# An antibody against a cupin protein, swap by swap

The target, a cupin domain-containing protein from Thermoplasmata: MKKVSLAEFEASMPEGTKGVEFRPLLAQNVNPPNFYLRVFDISPGGFTPRHTHDWEHEIFVVKGTGKISLSDRYETISEGDAIYVEPNELHQFLNDGTTLMRMICVVPKQKST

The starting binder, an antibody Fv with heavy and light variable domains: VH: DVQLQESGPGLVKPSQSLSLTCTVTGYSITSGRDLNWIRQFPGNKLEWMGYIMFVGFTFYNPSLKSRISITRDTSKNQFFLQLNSVTTEDTATYYCAIIGRRLIYWGQGTLVTVSA VL: DIVLTQSPTIMSVSPGEKVTLTCSASSSVSSGTLYWYQQKPGSSPKVWIYSASNLASGVPARFSGSGSGTSYSLTISSMEAEDAASYFCLQIYNNRETFGGGTKLELK

This is the structural model for those sequences.
Amino acid sequence: MKKVSLAEFEASMPEGTKGVEFRPLLAQNVNPPNFYLRVFDISPGGFTPRHTHDWEHEIFVVKGTGKISLSDRYETISEGDAIYVEPNELHQFLNDGTTLMRMICVVPKQKST
Amino acid sequence: DVQLQESGPGLVKPSQSLSLTCTVTGYSITSGRDLNWIRQFPGNKLEWMGYIMFVGFTFYNPSLKSRISITRDTSKNQFFLQLNSVTTEDTATYYCAIIGRRLIYWGQGTLVTVSA
Amino acid sequence: DIVLTQSPTIMSVSPGEKVTLTCSASSSVSSGTLYWYQQKPGSSPKVWIYSASNLASGVPARFSGSGSGTSYSLTISSMEAEDAASYFCLQIYNNRETFGGGTKLELK
């Protein structure tokens, strides 16, 4: 068993983001066989890159409210929502609100952004 | 039918601001697609200038970042370009465009000449 | 930033000839966000091919698109007079849009 605490993990600010603190809590540091678990904190006015990739996201919103931009529409996401992003789906997460939005993001081990 | 129409002054003096309006009919600008400004220089090179999203976030070409502003008025179904501190190198045909993944609409373009 | 290079700048072809236009990217790009536009003099650009290989509505079947990574192509199986136009590739990446320099296709 391996435990990693959010408070002990130093955040990074990924390229192409604004107001994002990224913490890959269960990734290269524990070398899991199948999945990486990562946490994104998105400040008000912040966003992730608009992009596509050939793997999926499984996302849970821990706190706050924001938006996901899809191909031709937006969806509001908030605390308690689970979101599945299809492989090759154009997507971007945005915090258009006034409080921090925290998301857990699980991706396949191959690659994550 | 969806129509986009650019309007604004055709002649602007150097160091002043260029301001254009895109008036949209047959499509609500609140429908979630990005509201773009694109220009075409003499010699036919195309340059994406930026867009505004429905949620109000803006993204600009880094070459224009300090000079450009894109805004909208959803009650009039219009969006706007402001380009500050223009030079003769900003002479171009300016297009507004609504861009989704598959559905893409362009205006007819308006020539703006920057000259003393 | 990604640079899209289209060469040659001008291509002259005879009716019925096969045409291949190229778009080269400075680094690998997603085919899902690679577009081709056609523009005739006096008109705004029109989307011609989306997602590298899908023809836009109303585009003749003699057109096709292909490619991946850093190399993409637009092909006309048999040149028609109405195909004379400028063709631009476009990439969407990281909240930016980048046009290629364009190729002017002329009827010989």

## The site

The binder faces target strands carrying K67, S69, Y74, Q92 and L94, and loops carrying F47, R50, T52, D72 and L90. Numbering runs sequentially along each chain, without an antibody numbering scheme.

Every structure and binding outcome here is a computer prediction, not a measurement. Each mutant is compared with the parent sequence, meaning the best design so far.

## The heavy chain's first and second loops

Is heavy Y51F likely to make the binder stickier? Prediction: yes, likely stickier. In CDR-H2, the tyrosine hydrogen-bonds to target R50, while phenylalanine, lacking the hydroxyl, only grazes it. Light N95 also loses a hydrogen bond to that residue's backbone, so the contacts don't explain the gain. The swap is kept.

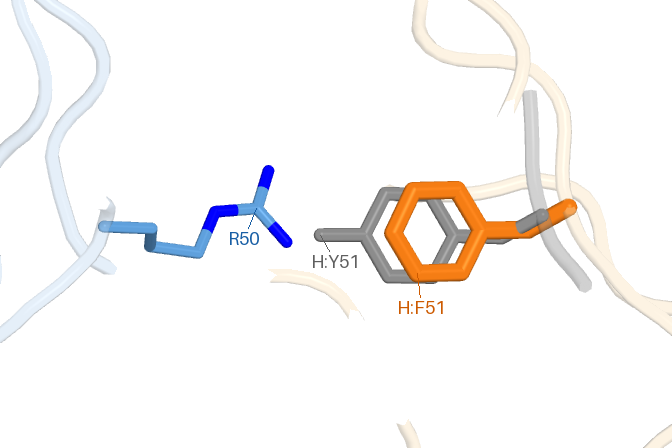
Heavy Y51F beside target R50, with the old side chain gray, the new one orange and the target blue. Dashes in these pictures mark polar contacts in a single prediction; the text goes by what most predictions agree on, which may be fewer bonds.

Would heavy R33G tighten or loosen the grip? Prediction: tighten it. This CDR-H1 swap gives up packing and a salt bridge with target D72. However, the backbone of heavy L103 now hydrogen-bonds to D72, and light T33 packs against target L90. Removing the long arginine may let other loops settle closer. Glycine stays.

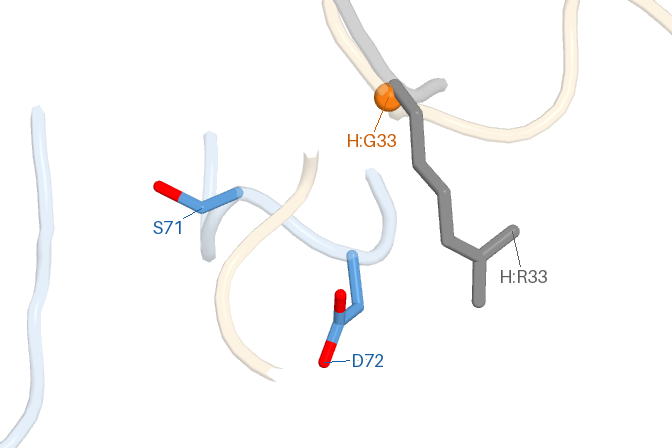
Heavy R33G near target S71 and D72.

What is the expected binding outcome of heavy F54R? Prediction: probably diminished binding. Both side chains rest against target Y74, but heavy R102 and L103 lose their backbone hydrogen bonds to target D72. A positive charge may sit poorly on this part of CDR-H2, close to target K67.

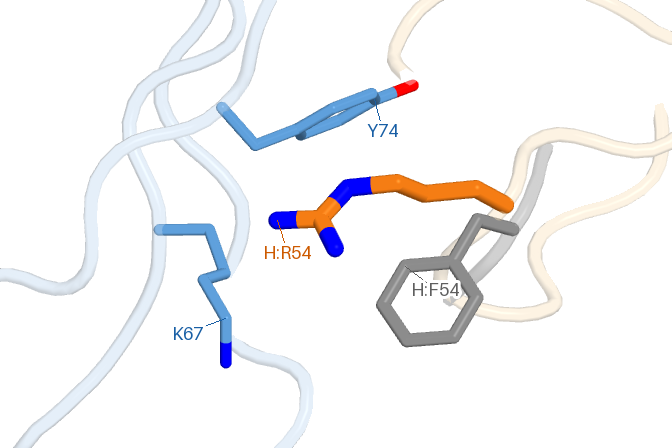
Heavy F54R with target K67 and Y74.

After heavy F54I, how well does the binder bind? Prediction: probably about as well as before. Isoleucine takes over the packing against target Y74, suggesting that a hydrophobic side chain is enough here, aromatic or not. The parent sequence keeps phenylalanine.

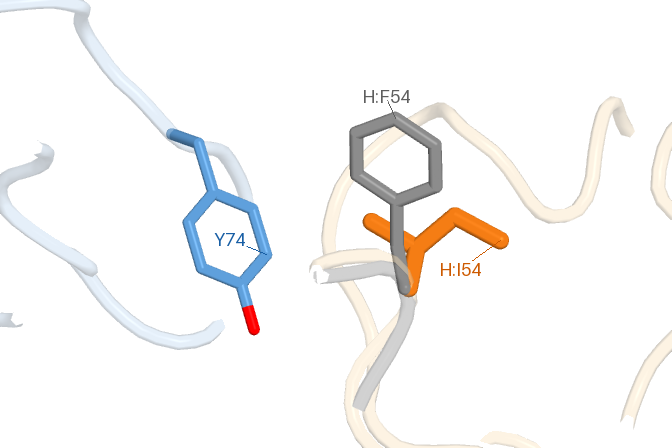
Heavy F54I against target Y74.

## The edge and middle of the interface

True or false: light S30N weakens binding. Prediction: false; it should bind about as well. In CDR-L1, serine hydrogen-bonds to target T52, and asparagine bonds to that residue's backbone instead. One small polar group seems to stand in for another, and the swap is not adopted.

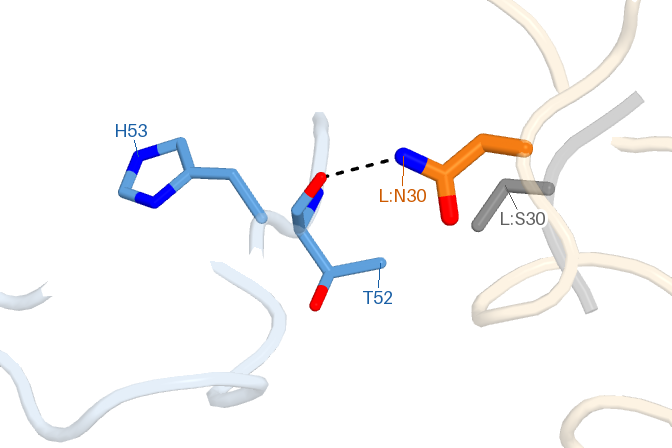
Light S30N near target T52 and H53.

Would heavy D34Y hurt how the binder sticks? Prediction: no, it should help. The CDR-H1 aspartate forms a salt bridge with target R50. Tyrosine instead packs against target R50, S69, S71 and Q92, and hydrogen-bonds to S69 and Q92. A large ring with a polar tip appears to suit this polar surface better than a short acid. It joins the parent sequence.

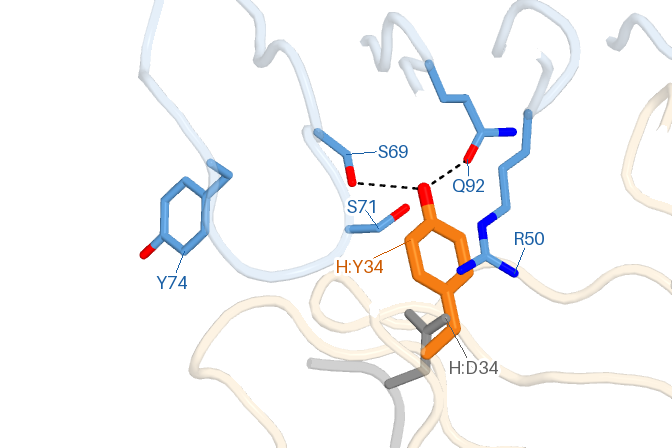
Heavy D34Y among target R50, S69, S71, Y74 and Q92.

Are heavy F51I and I99V together likely to make the binder stickier? Prediction: no, likely far less sticky. Heavy position 51 loses its light touch on target R50, and position 99, in CDR-H3, loses its backbone hydrogen bond to the same arginine. The binder shifts, and heavy Y34 stops packing against target S71 and Q92. This mutant alone cannot separate the two swaps.

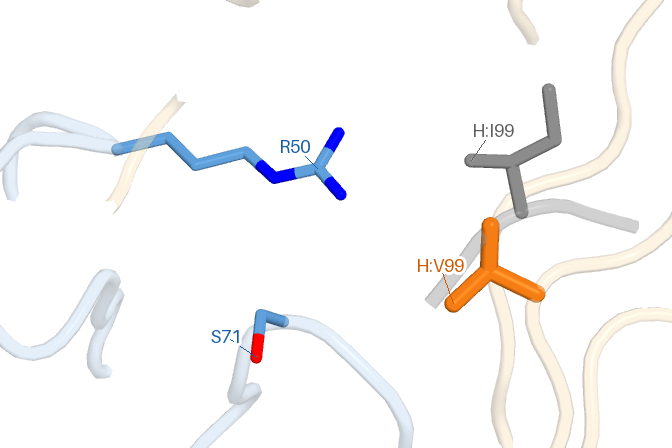
Heavy I99V near target R50 and S71, with the old binder laid onto the new pose.

Would heavy G33S with light G32E tighten or loosen the grip? Prediction: neither, likely. The serine only brushes target S71, as glycine did. The glutamate, in CDR-L1, adds packing against target N88 without evident benefit to the pair. Neither swap is kept.

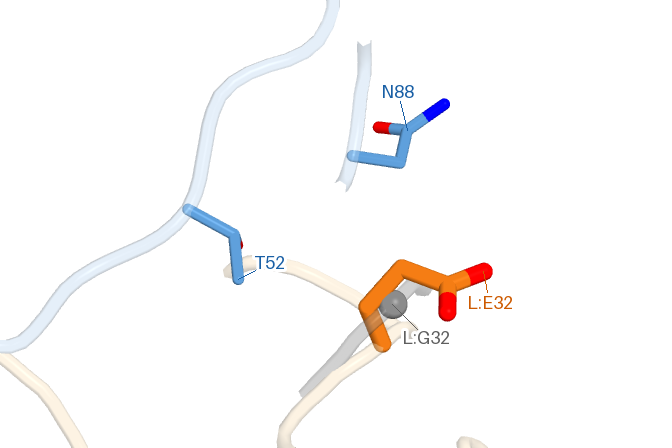
Light G32E near target T52 and N88.

What is the expected binding outcome of heavy I99V alone? Prediction: probably greatly diminished binding. Again the backbone hydrogen bond to target R50 disappears and the binder shifts, so this swap suffices for a large loss without heavy F51I. Valine is just one carbon smaller, but that extra bulk may hold the CDR-H3 backbone in position.

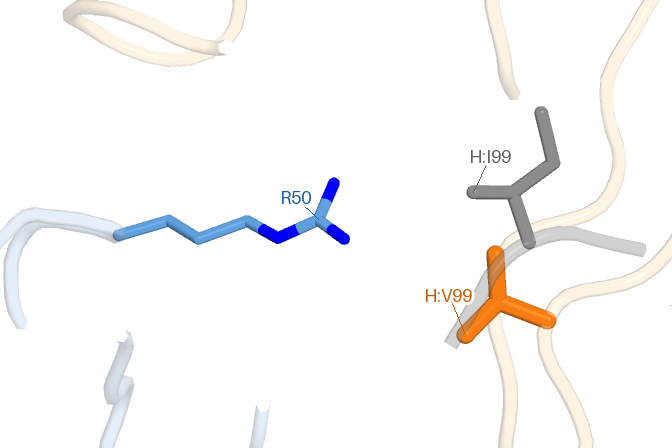
Heavy I99V beside target R50, with the old binder laid onto the new pose.

After heavy G100A, how well does the binder bind? Prediction: probably far less well. This CDR-H3 glycine lies in glancing contact with target R50, S71 and D72. With alanine, no reliable bound arrangement emerges. There may be no room for a methyl group, or the loop may need a bend that only glycine makes easily.

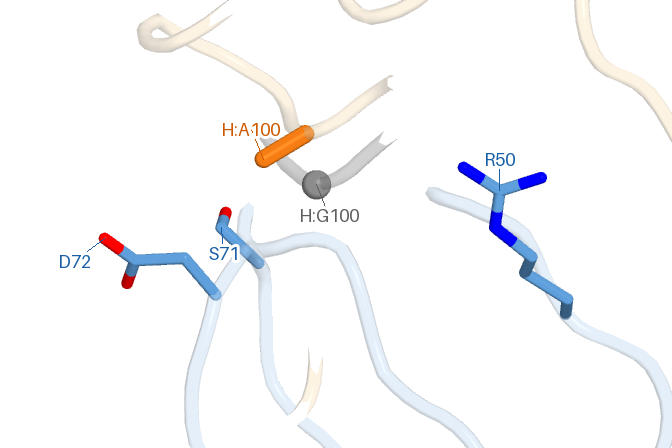
Heavy G100A with target R50, S71 and D72.

True or false: light T33N weakens binding. Prediction: true, it should bind less well. The CDR-L1 threonine packs against target T52 and L90, which asparagine scarcely reaches. Light I92 also loses its packing with L90. A polar amide is probably a poor substitute for a branched, methyl-bearing side chain beside leucine.

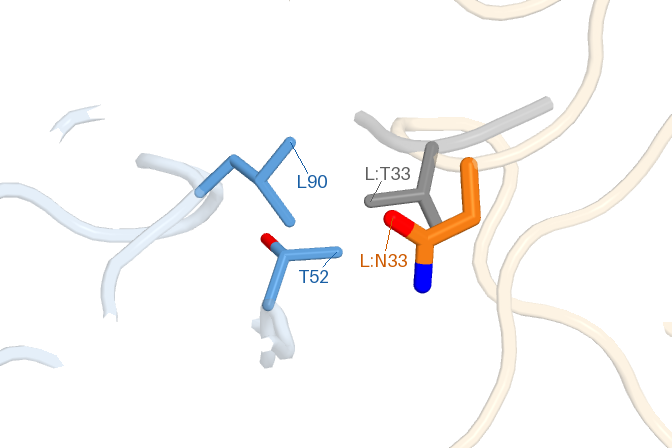
Light T33N beside target T52 and L90.

Would heavy L103N hurt how the binder sticks? Prediction: yes, it's expected to hurt. Asparagine keeps this CDR-H3 position's packing and backbone hydrogen bond with target D72. The losses come elsewhere, as light T33 and I92 stop packing against target L90. Leucine may help support the neighboring light-chain loops.

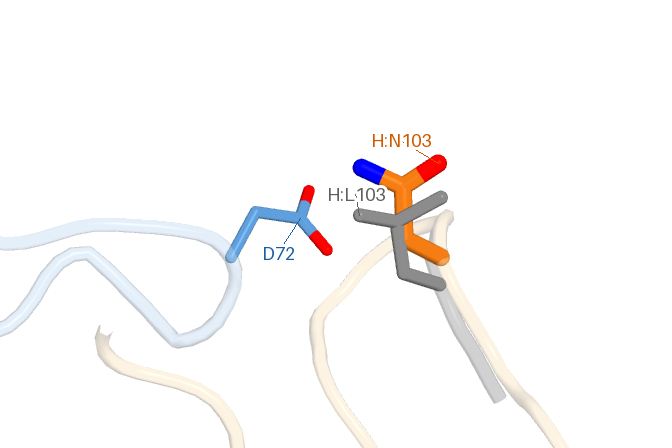
Heavy L103N next to target D72.

Is heavy Y34H likely to make the binder stickier? Prediction: no, likely far less sticky. Tyrosine's packing and its hydrogen bonds to target S69 and Q92 give way to a complex that cannot be modelled with confidence. Histidine is also aromatic and polar, but may be too short to make those bonds, while lacking the original aspartate's attraction to target R50.

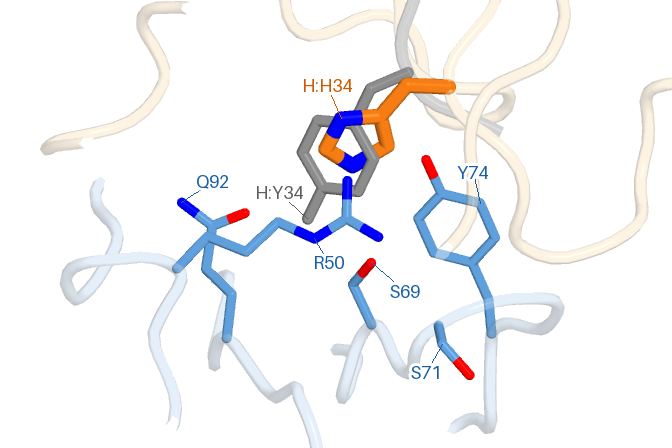
Heavy Y34H with target R50, S69, S71, Y74 and Q92.

## The light chain's first and third loops

Would light G32S with T33V tighten or loosen the grip? Prediction: tighten it. Where glycine made only faint contact, serine hydrogen-bonds to target T52 and the backbone of target N88, and packs against N88. Valine keeps threonine's packing against target T52 and L90 with a similar shape and a more hydrophobic surface. Either or both could be responsible, and both are carried forward.

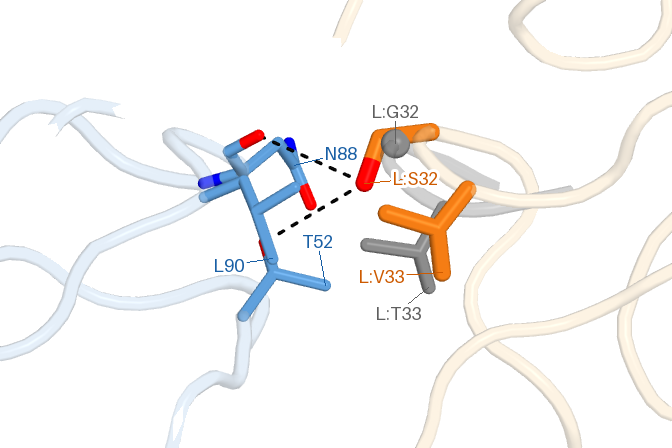
Light G32S and T33V with target T52, N88 and L90.

What is the expected binding outcome of light N94D with R96I? Prediction: probably greatly diminished binding. In CDR-L3, aspartate retains the packing against target P49 and adds hydrogen bonds to target H51 and the backbone of target R50. Isoleucine loses arginine's slight contact with target E15. The contacts don't account for so large a drop, though both swaps make the loop's net charge more negative near that glutamate.

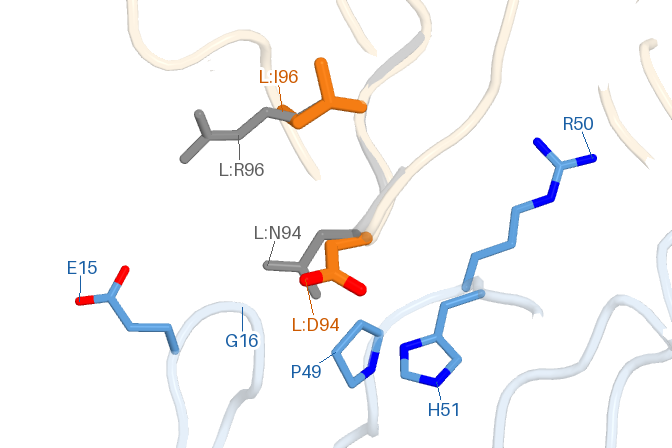
Light N94D and R96I near target E15, G16, P49, R50 and H51.

## The heavy chain's rim and aromatic patch

After heavy S31G, how well does the binder bind? Prediction: probably about as well as before. Serine and glycine both merely skim target D72 and Y74, so this CDR-H1 side chain seems to contribute little. The parent sequence is unchanged.

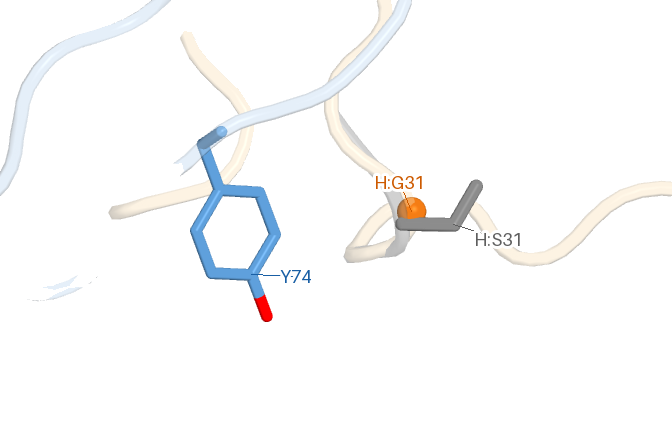
Heavy S31G near target Y74.

True or false: heavy R101K weakens binding. Prediction: false; it should bind about as well. This CDR-H3 residue hydrogen-bonds to target D72 through its backbone, which lysine does too while preserving the positive charge. Arginine stays.

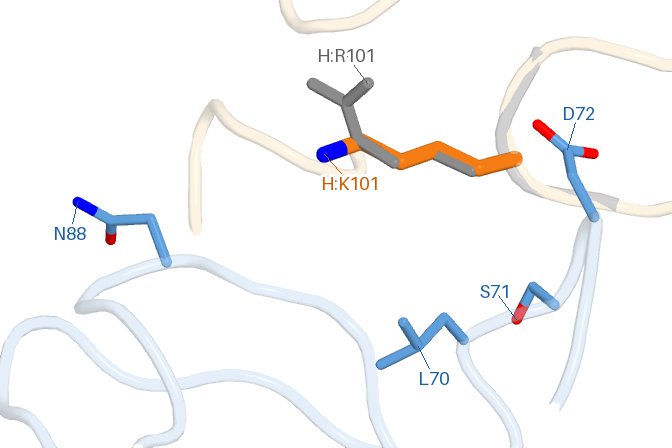
Heavy R101K with target L70, S71, D72 and N88.

Would heavy F51N with F57V hurt how the binder sticks? Prediction: yes, it's expected to hurt badly. Position 51 still only grazes target R50. Heavy F57, also in CDR-H2, spreads across target G45, F47, L94, N95 and D96, whereas valine reaches only F47. That lost packing is a plausible cause, but the asparagine could contribute too.

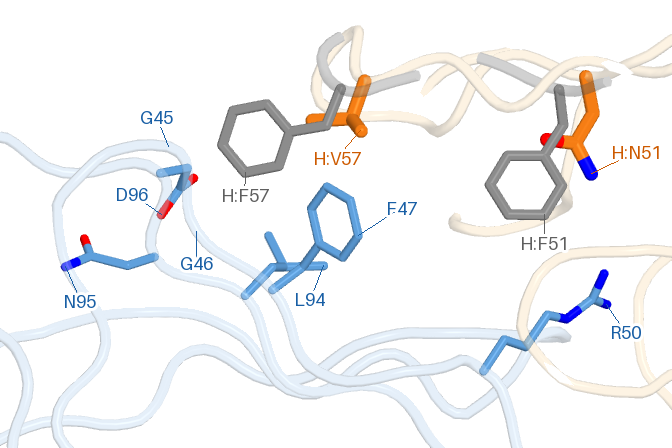
Heavy F51N and F57V with target G45, F47, R50, L94, N95 and D96.

## What this target wants

The best design overall carries heavy R33G, D34Y and Y51F with light G32S and T33V. Its modelled interface is confident, and it is predicted to bind far better than the starting antibody.

Its sequence: VH: DVQLQESGPGLVKPSQSLSLTCTVTGYSITSGGYLNWIRQFPGNKLEWMGFIMFVGFTFYNPSLKSRISITRDTSKNQFFLQLNSVTTEDTATYYCAIIGRRLIYWGQGTLVTVSA VL: DIVLTQSPTIMSVSPGEKVTLTCSASSSVSSSVLYWYQQKPGSSPKVWIYSASNLASGVPARFSGSGSGTSYSLTISSMEAEDAASYFCLQIYNNRETFGGGTKLELK

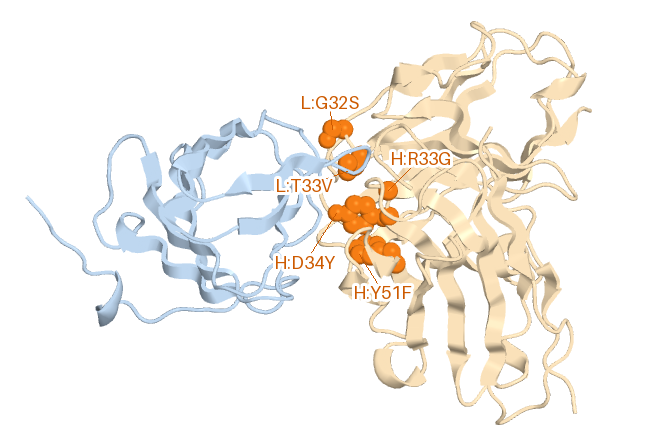
The final complex, with the target pale blue, the binder pale orange and side chains that differ from the start as orange spheres.

The predictions favor tyrosine at heavy 34, packing against target R50 and hydrogen-bonding to target S69 and Q92. Beside it, CDR-H3 works largely through its backbone, with heavy I99 bonding to target R50 and heavy 101 to 103 to target D72. Its side chains still matter: keep isoleucine at 99, glycine at 100 and leucine at 103, while 101 accepts arginine or lysine.

Over target F47, Y74 and L94, the models favor a hydrophobic CDR-H2, with phenylalanine or isoleucine at heavy 54 and probably large rings at heavy 51 and 57. On the light chain, they favor a small hydrogen-bonding residue at 32 paired with a branched one at 33, facing target T52, N88 and L90. Light N95 and E97 complete the hold on target R50, though neither is varied here.

The predictions argue against arginine at heavy 33 or 54, histidine at heavy 34, asparagine at heavy 103 or light 33, and light N94D combined with R96I. Even tiny changes at heavy 99 and 100 look costly, while the starting salt bridges from heavy 33 and 34 appear worth trading for a closer fit.